Interviewer: The target is mitochondrial ATP synthase subunit s from Hexacorallia: MLFHLQTLSFDECFNSNFTAVGICFMAPHGNKHSLHNCCCFRVAAEWILRCGGAVKFKNFEKWIQNYNAIPDGPKGKFFLEAISAKGISVTTGGLQHLDGLQHLRLLNVNSCVYVTNMNKLLPVKESLEELDIGNCVAISDISPLFELKKLRKLVLTNTPKIKQREETIASLQKRLPDCVIEE

The starting minibinder is: SKRYKMEMNFLNEQIDNLEDWAEENGKSKKKIKKFKKFAKKFSKWFDKELKKGLKDTQKAFKYFFKQAPKILA

Folding the sequences together gives this model.
Amino acid sequence: MLFHLQTLSFDECFNSNFTAVGICFMAPHGNKHSLHNCCCFRVAAEWILRCGGAVKFKNFEKWIQNYNAIPDGPKGKFFLEAISAKGISVTTGGLQHLDGLQHLRLLNVNSCVYVTNMNKLLPVKESLEELDIGNCVAISDISPLFELKKLRKLVLTNTPKIKQREETIASLQKRLPDCVIEE
Amino acid sequence: SKRYKMEMNFLNEQIDNLEDWAEENGKSKKKIKKFKKFAKKFSKWFDKELKKGLKDTQKAFKYFFKQAPKILA
């Protein structure tokens, strides 16, 4: 198990405006995002925390589980580095909130039974180093993972619906020779 | 009340996402109907509590997310 991936221990800003340059929208339409033209780290952090997960900011020692503890400050000062969503009610649709998290290094969605595909991870392909999709029993298509060129740790234990599992994992390993894959 | 709107929008998004998931994963119409009833009752309660000044919304969501899987199982 990845030492950086914490089990969920249990237990916001809103300053987004629409412009022609693609400022992030808050939750009613929460699907229009641009790269850090707004408080994307806060939106994403609040989403995870409302779902019952935890987040970690770059250069912070402590995981945050209460959205009142999210750092208050200007855009570009705080970078969301890690998300722990182990065993919570995150859906594939909810993963849209990953858009704009250019510094996201670690994502744990282990046991997220409502996560069915991996396409929503593509926005973070340039930064993501560690991914845990273990016990995501509904995932069948992991082809987006081939795009995660920075990936150095992958957990996909108990993922029985992955199509041509052995062949796919072997191909992924060839694509990512430095990645430690836990099957 | 910007906070009020954010909290309600989050909830509505989750309800929609779970409903979509349930349809895509072949859950029975009976289970989806039961989930919709629960979600409606929870939304009414949550709306009232937010207007009263509910502060610990994470605890409310924790309850919601504990119950939803049981209904949709």

Designer: Every structure and change in binding here is predicted, not measured.

Interviewer: Will the target be bound less tightly after the binder mutation P to Y at position 69?

Designer: Yes, less tightly, by prediction, so the start remains the baseline. P69, in helix 3, only grazes the target's Y114. The tyrosine variant cannot be placed reliably on the target, so its contacts offer no explanation.

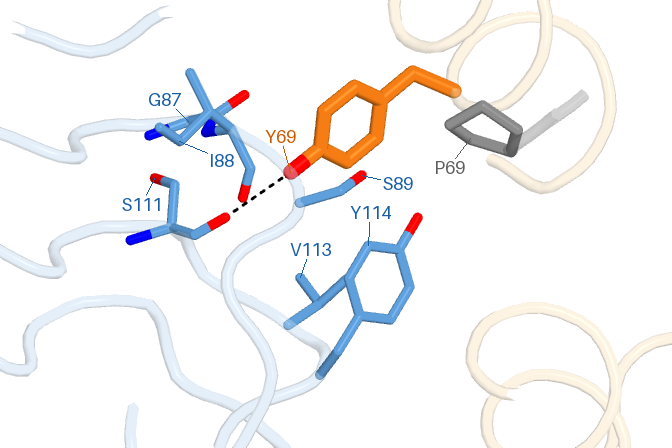
P to Y at position 69, old side chain gray and new orange, with target residues including V113 and Y114 in blue. In every panel, a dashed line is a polar contact in that particular model; some don't hold up in repeat predictions, and the text doesn't count them.

Interviewer: How does F to M at position 10 fare against the baseline?

Designer: It fares worse in the predictions. F10, in helix 1, rests against the target's W47, R50 and C51. Where methionine would sit is uncertain, but a flexible chain probably covers that patch less well than a flat ring.

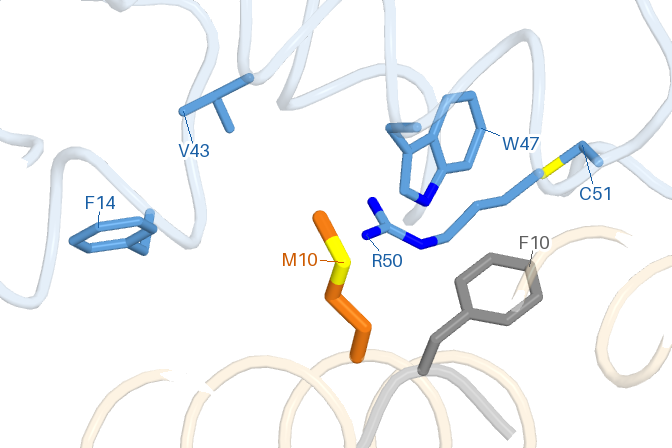
F to M at position 10, with target W47, R50 and C51.

Interviewer: Do L to Y at position 18 and F to Y at position 65 make a poorer binder?

Designer: Yes, a poorer one is predicted. L18 in helix 1 meets the target's Y114, and F65 in helix 3 meets its C51 and S89. Both mutations add a hydroxyl that may be costly to bury, but the variant's placement is unclear and neither can be singled out.

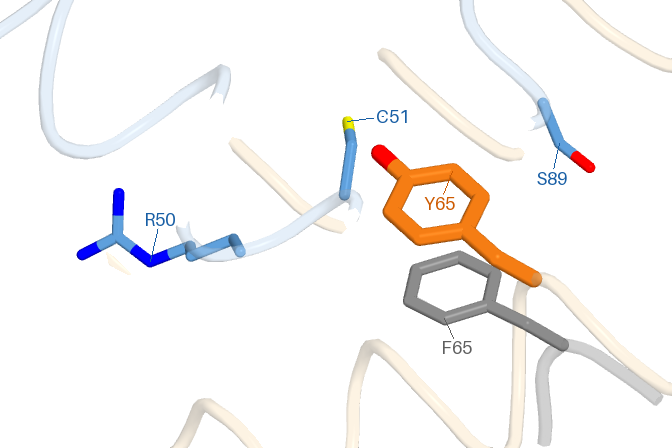
F to Y at position 65, with target R50, C51 and S89.

Interviewer: True or false: F to L at position 65 weakens binding.

Designer: True, as modelled, and no dependable arrangement emerges. Leucine is still hydrophobic, so the target's C51 and S89 may need the reach and broad face of phenylalanine.

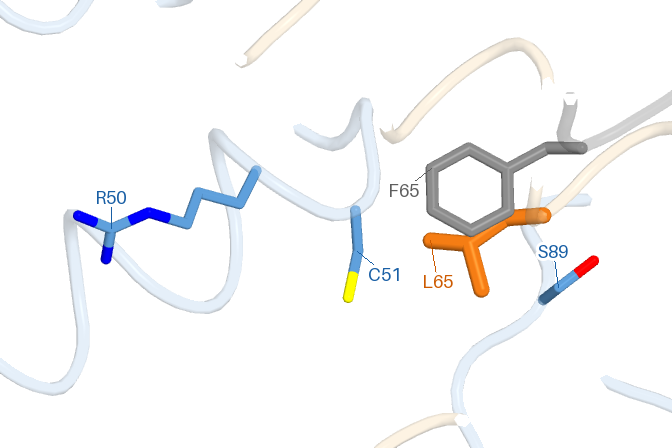
F to L at position 65, with target R50, C51 and S89.

Interviewer: Will binding loosen after N to D at position 17 and F to N at position 61?

Designer: No, it is expected to be about equal, and the baseline stays. D17, in helix 1, keeps asparagine's hydrogen bond and contact with the target's T91 and also reaches its G93. N61, in helix 3, lies against target R50 as phenylalanine does. Binder Q58 and K62 gain contacts with target L49 and G52, and binder F65 gains a backbone hydrogen bond to target S89, yet these bring no clear advantage.

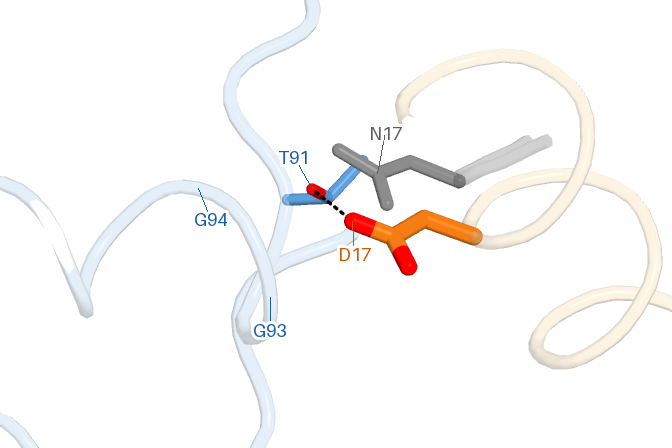
N to D at position 17, with target T91, G93 and G94.

Interviewer: How does E to T at position 13 fare?

Designer: Worse, by prediction. E13, in helix 1, hydrogen bonds to the target's Q96 and H97. Threonine may be too short to do so, and its branching suits helices less well, though the variant's geometry is uncertain.

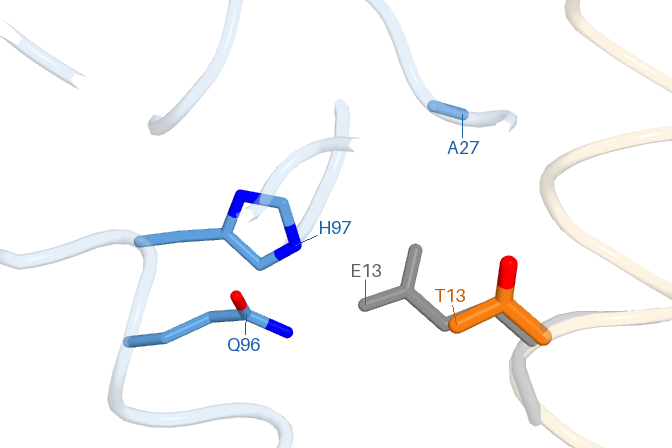
E to T at position 13, overlaid on the baseline's pose, with target Q96 and H97.

Interviewer: Does W to Y at position 21 give a poorer binder?

Designer: No, a roughly equivalent one is predicted, so W21 stays. Either ring, on helix 1, leans on the target's Y114, and tyrosine also meets its T116. The binder shifts, taking its R3 away from the like-charged target R50. A smaller aromatic seems sufficient here.

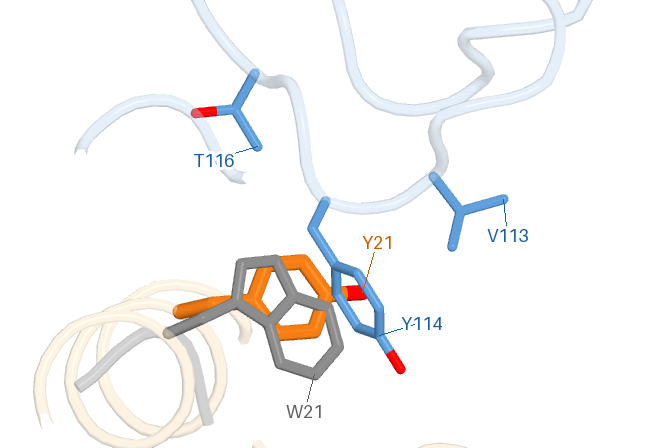
W to Y at position 21, with target V113, Y114 and T116.

Interviewer: True or false: E to Q at position 7 with F to Y at position 65 binds less tightly.

Designer: True, far less tightly in the predictions, with no trustworthy placement. E7, in helix 1, forms a salt bridge with the target's R50 and a hydrogen bond with its Y67. Neutral glutamine cannot supply that charge pairing, and tyrosine may disturb F65's fit against target C51 and S89. This round cannot separate the two.

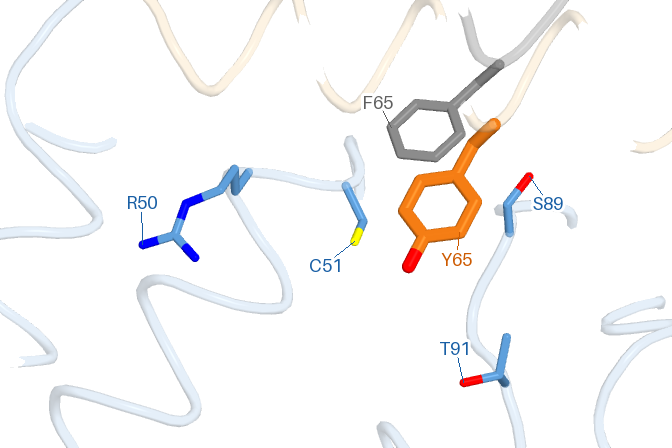
F to Y at position 65, with target R50, C51, S89 and T91.

Interviewer: Will the target be held less tightly after A to I at position 73?

Designer: No, more tightly, as computed, and this becomes the baseline. Alanine, in the binder's terminal loop, has no lasting target contact. The binder repositions and isoleucine reaches the target's V113, plausibly sheltering both hydrophobic side chains from water.

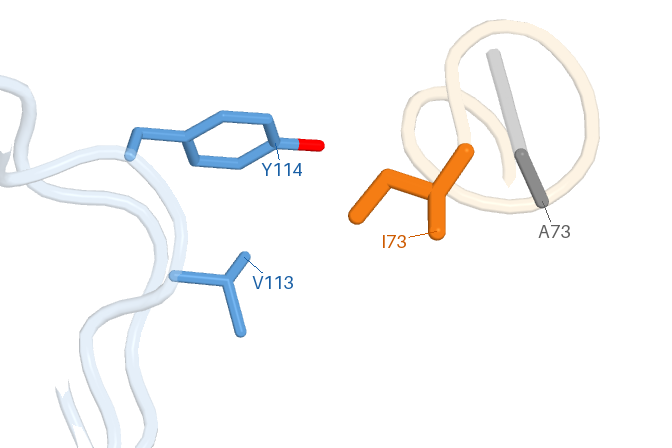
A to I at position 73, with target V113 and Y114.

Interviewer: How do K to L at position 5 and F to Y at position 61 fare together?

Designer: Better, by prediction, and both are carried forward. Position 5, in helix 1, makes no persistent contact before or after, while Y61 keeps phenylalanine's contact with target R50 in a shifted pose. The contacts don't explain the gain or show which mutation supplies it.

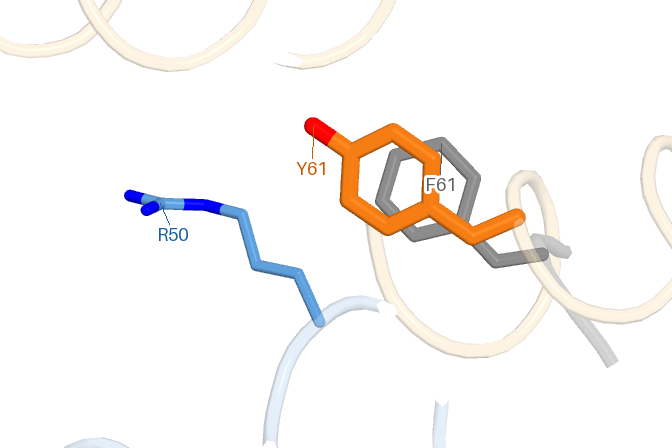
F to Y at position 61, with target R50.

Interviewer: Do N to L at position 25 and Y to E at position 61 make a poorer binder?

Designer: Yes, a far poorer one is predicted. N25, in helix 1, brushes the target's T116 and A138, and Y61 lies against its R50. Glutamate might seem a natural partner for arginine, but this variant finds no convincing fit. An opposite charge nearby guarantees nothing, although either mutation could be responsible.

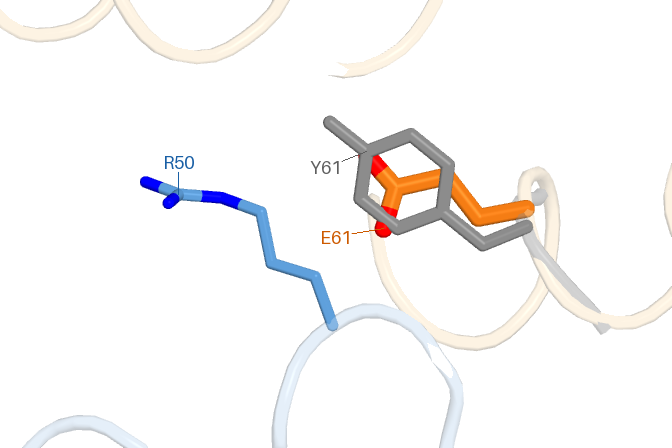
Y to E at position 61, overlaid on the baseline's pose, with target R50.

Interviewer: True or false: E to M at position 7 weakens binding.

Designer: True, predicted binding is far weaker, and the binder's position becomes uncertain. Uncharged methionine cannot keep E7's salt bridge to target R50. With only one mutation in this round, the case for that charge pair is stronger.

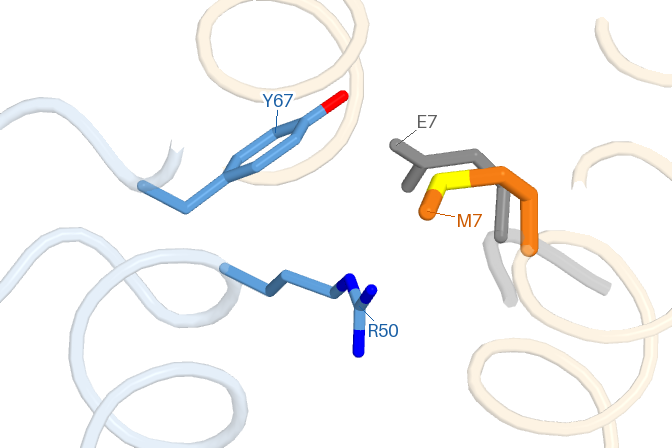
E to M at position 7, with target R50 and Y67.

Interviewer: Will binding loosen after E to H at position 13 and N to S at position 17?

Designer: Yes, it is expected to. H13 loses glutamate's hydrogen bond to target H97, and the shorter S17 keeps target T91 but loses G93. As the binder moves, its Q14 hydrogen bonds to the backbone of target S89, while its L18 leaves target T91. The new bond apparently fails to cover the losses.

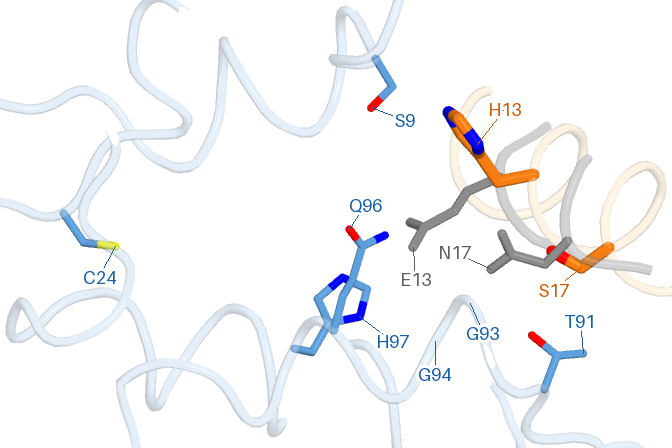
E to H at position 13 and N to S at position 17, with target T91, G93, Q96 and H97.

Interviewer: How does F to N at position 10 with A to I at position 68 compare with the baseline?

Designer: It fares worse, as modelled. Of target W47, R50 and C51, N10 retains only R50. I68, in helix 3, presses on target Y114, which alanine only skims. The pose changes: binder W21 and Q58 gain hydrogen bonds to the target backbone at V113 and Q65, but binder E7 loses its salt bridge. The losses around target R50 probably outweigh the gains.

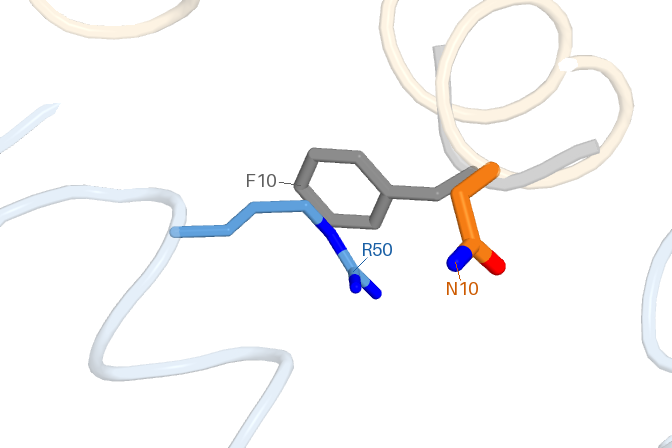
F to N at position 10, the old binder overlaid on the new pose, with target R50.

Interviewer: Does N to M at position 25 give a poorer binder?

Designer: No, a better one is predicted, and it becomes the baseline. Where asparagine hardly reaches target T116 and A138, methionine settles against A138, a nonpolar partner for its long side chain. The binder also shifts, and its E24 meets and hydrogen bonds to target T116, so some of the benefit may be indirect.

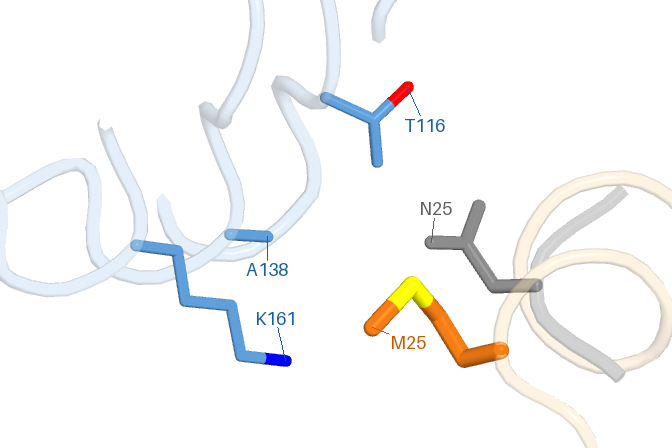
N to M at position 25, with target T116, A138 and K161.

Interviewer: True or false: N to A at position 9 with W to L at position 21 binds less tightly.

Designer: True, much less tightly, by prediction. A9, in helix 1, contacts target F14 more fully than asparagine, and L21 still meets target Y114, now joined by binder P69. But the binder moves, and its E24 loses both contact and hydrogen bond with target T116. That and the missing aromatic ring may explain the drop, though neither mutation is isolated.

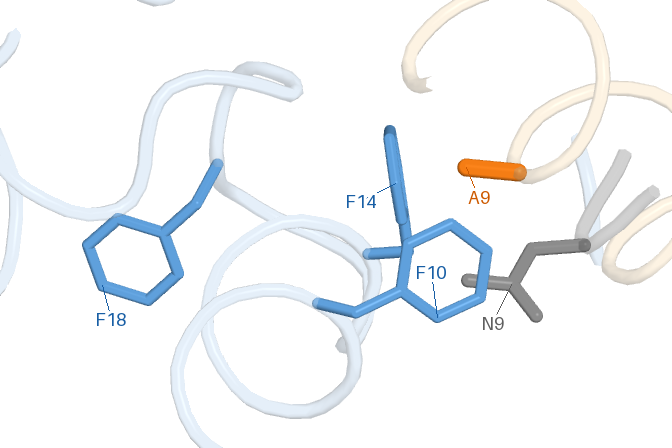
N to A at position 9, with target F10, F14 and F18.

Interviewer: Will the target be bound less tightly after M to I at position 6 and A to G at position 68?

Designer: Yes, less tightly, as computed. M6, in helix 1, rests on target F14, whereas I6 merely grazes target R50. G68 loses alanine's faint contact with target Y114 and may loosen its helix. Binder Q58 gains a hydrogen bond to the backbone of target Q65, and binder P69 meets target Y114, seemingly without compensating.

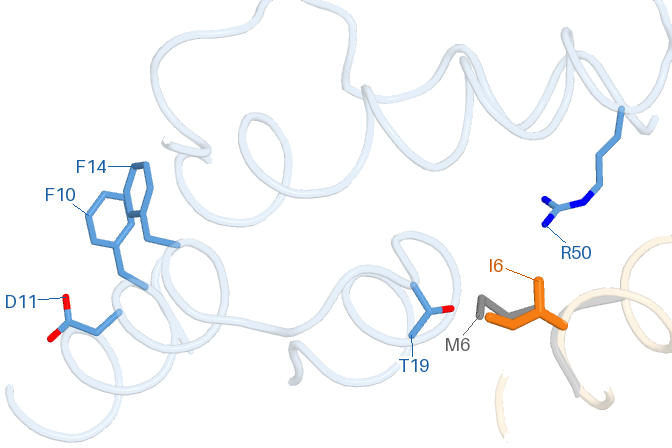
M to I at position 6, with target F14 and R50.

Interviewer: How do M to E at position 6 and P to Y at position 69 fare?

Designer: Better in the predictions, and both are kept. E6 trades contact with target F14 for a salt bridge to R50, despite the target's like-charged E46 nearby. Y69 lies against target V113, where proline only skims Y114. Binder E13 loses a hydrogen bond to target Q96. Since Y69 alone fares worse in the starting design, either E6 offsets it or its effect depends on the other mutations.

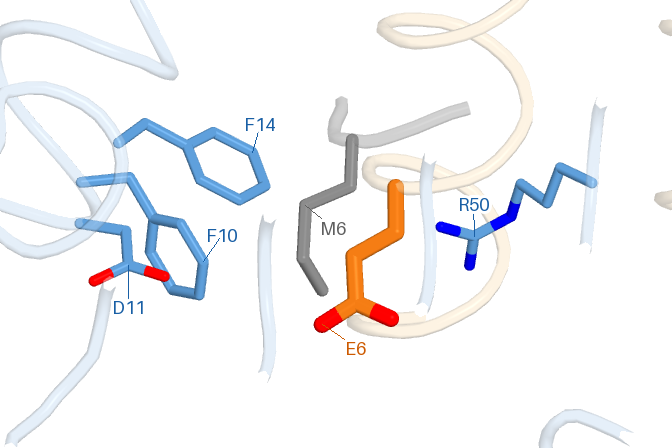
M to E at position 6, with target F14 and R50.

Interviewer: Which design is best overall?

Designer: The one carrying L5, E6, M25, Y61, Y69 and I73, which has a confidently modelled interface and is predicted to bind far better than the start: SKRYLEEMNFLNEQIDNLEDWAEEMGKSKKKIKKFKKFAKKFSKWFDKELKKGLKDTQKAYKYFFKQAYKILI

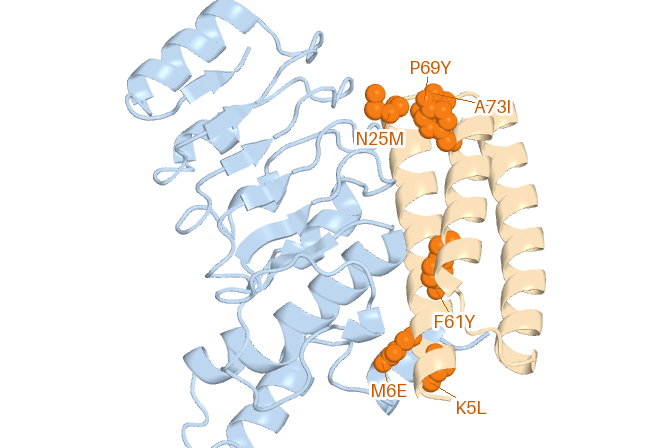
The whole final complex, target pale blue and binder pale orange, with side chains that differ from the start as orange spheres.

Interviewer: What does this target want from a binder?

Designer: The predictions favor surrounding the target's R50 with glutamates at binder positions 7 and possibly 6, and with the rings of binder F10 and Y61, although asparagine at 61 is tolerated in one pairing. They favor phenylalanine at 65 against target C51 and S89, glutamate at 13 for target H97, and asparagine or aspartate at 17 for target T91. Around target V113, Y114 and A138, they favor hydrophobic cover from binder L18, an aromatic at 21, M25 and I73, with binder E24 hydrogen bonding to target T116.

They disfavor removing the charge at binder position 7, replacing the rings at 10 or 65, and shortening 13 to threonine. Leucine at 21, glutamate at 61 and tyrosine at 65 are suspect, though each appears only in paired mutations, and tyrosine at 69 is supported only alongside the other retained changes.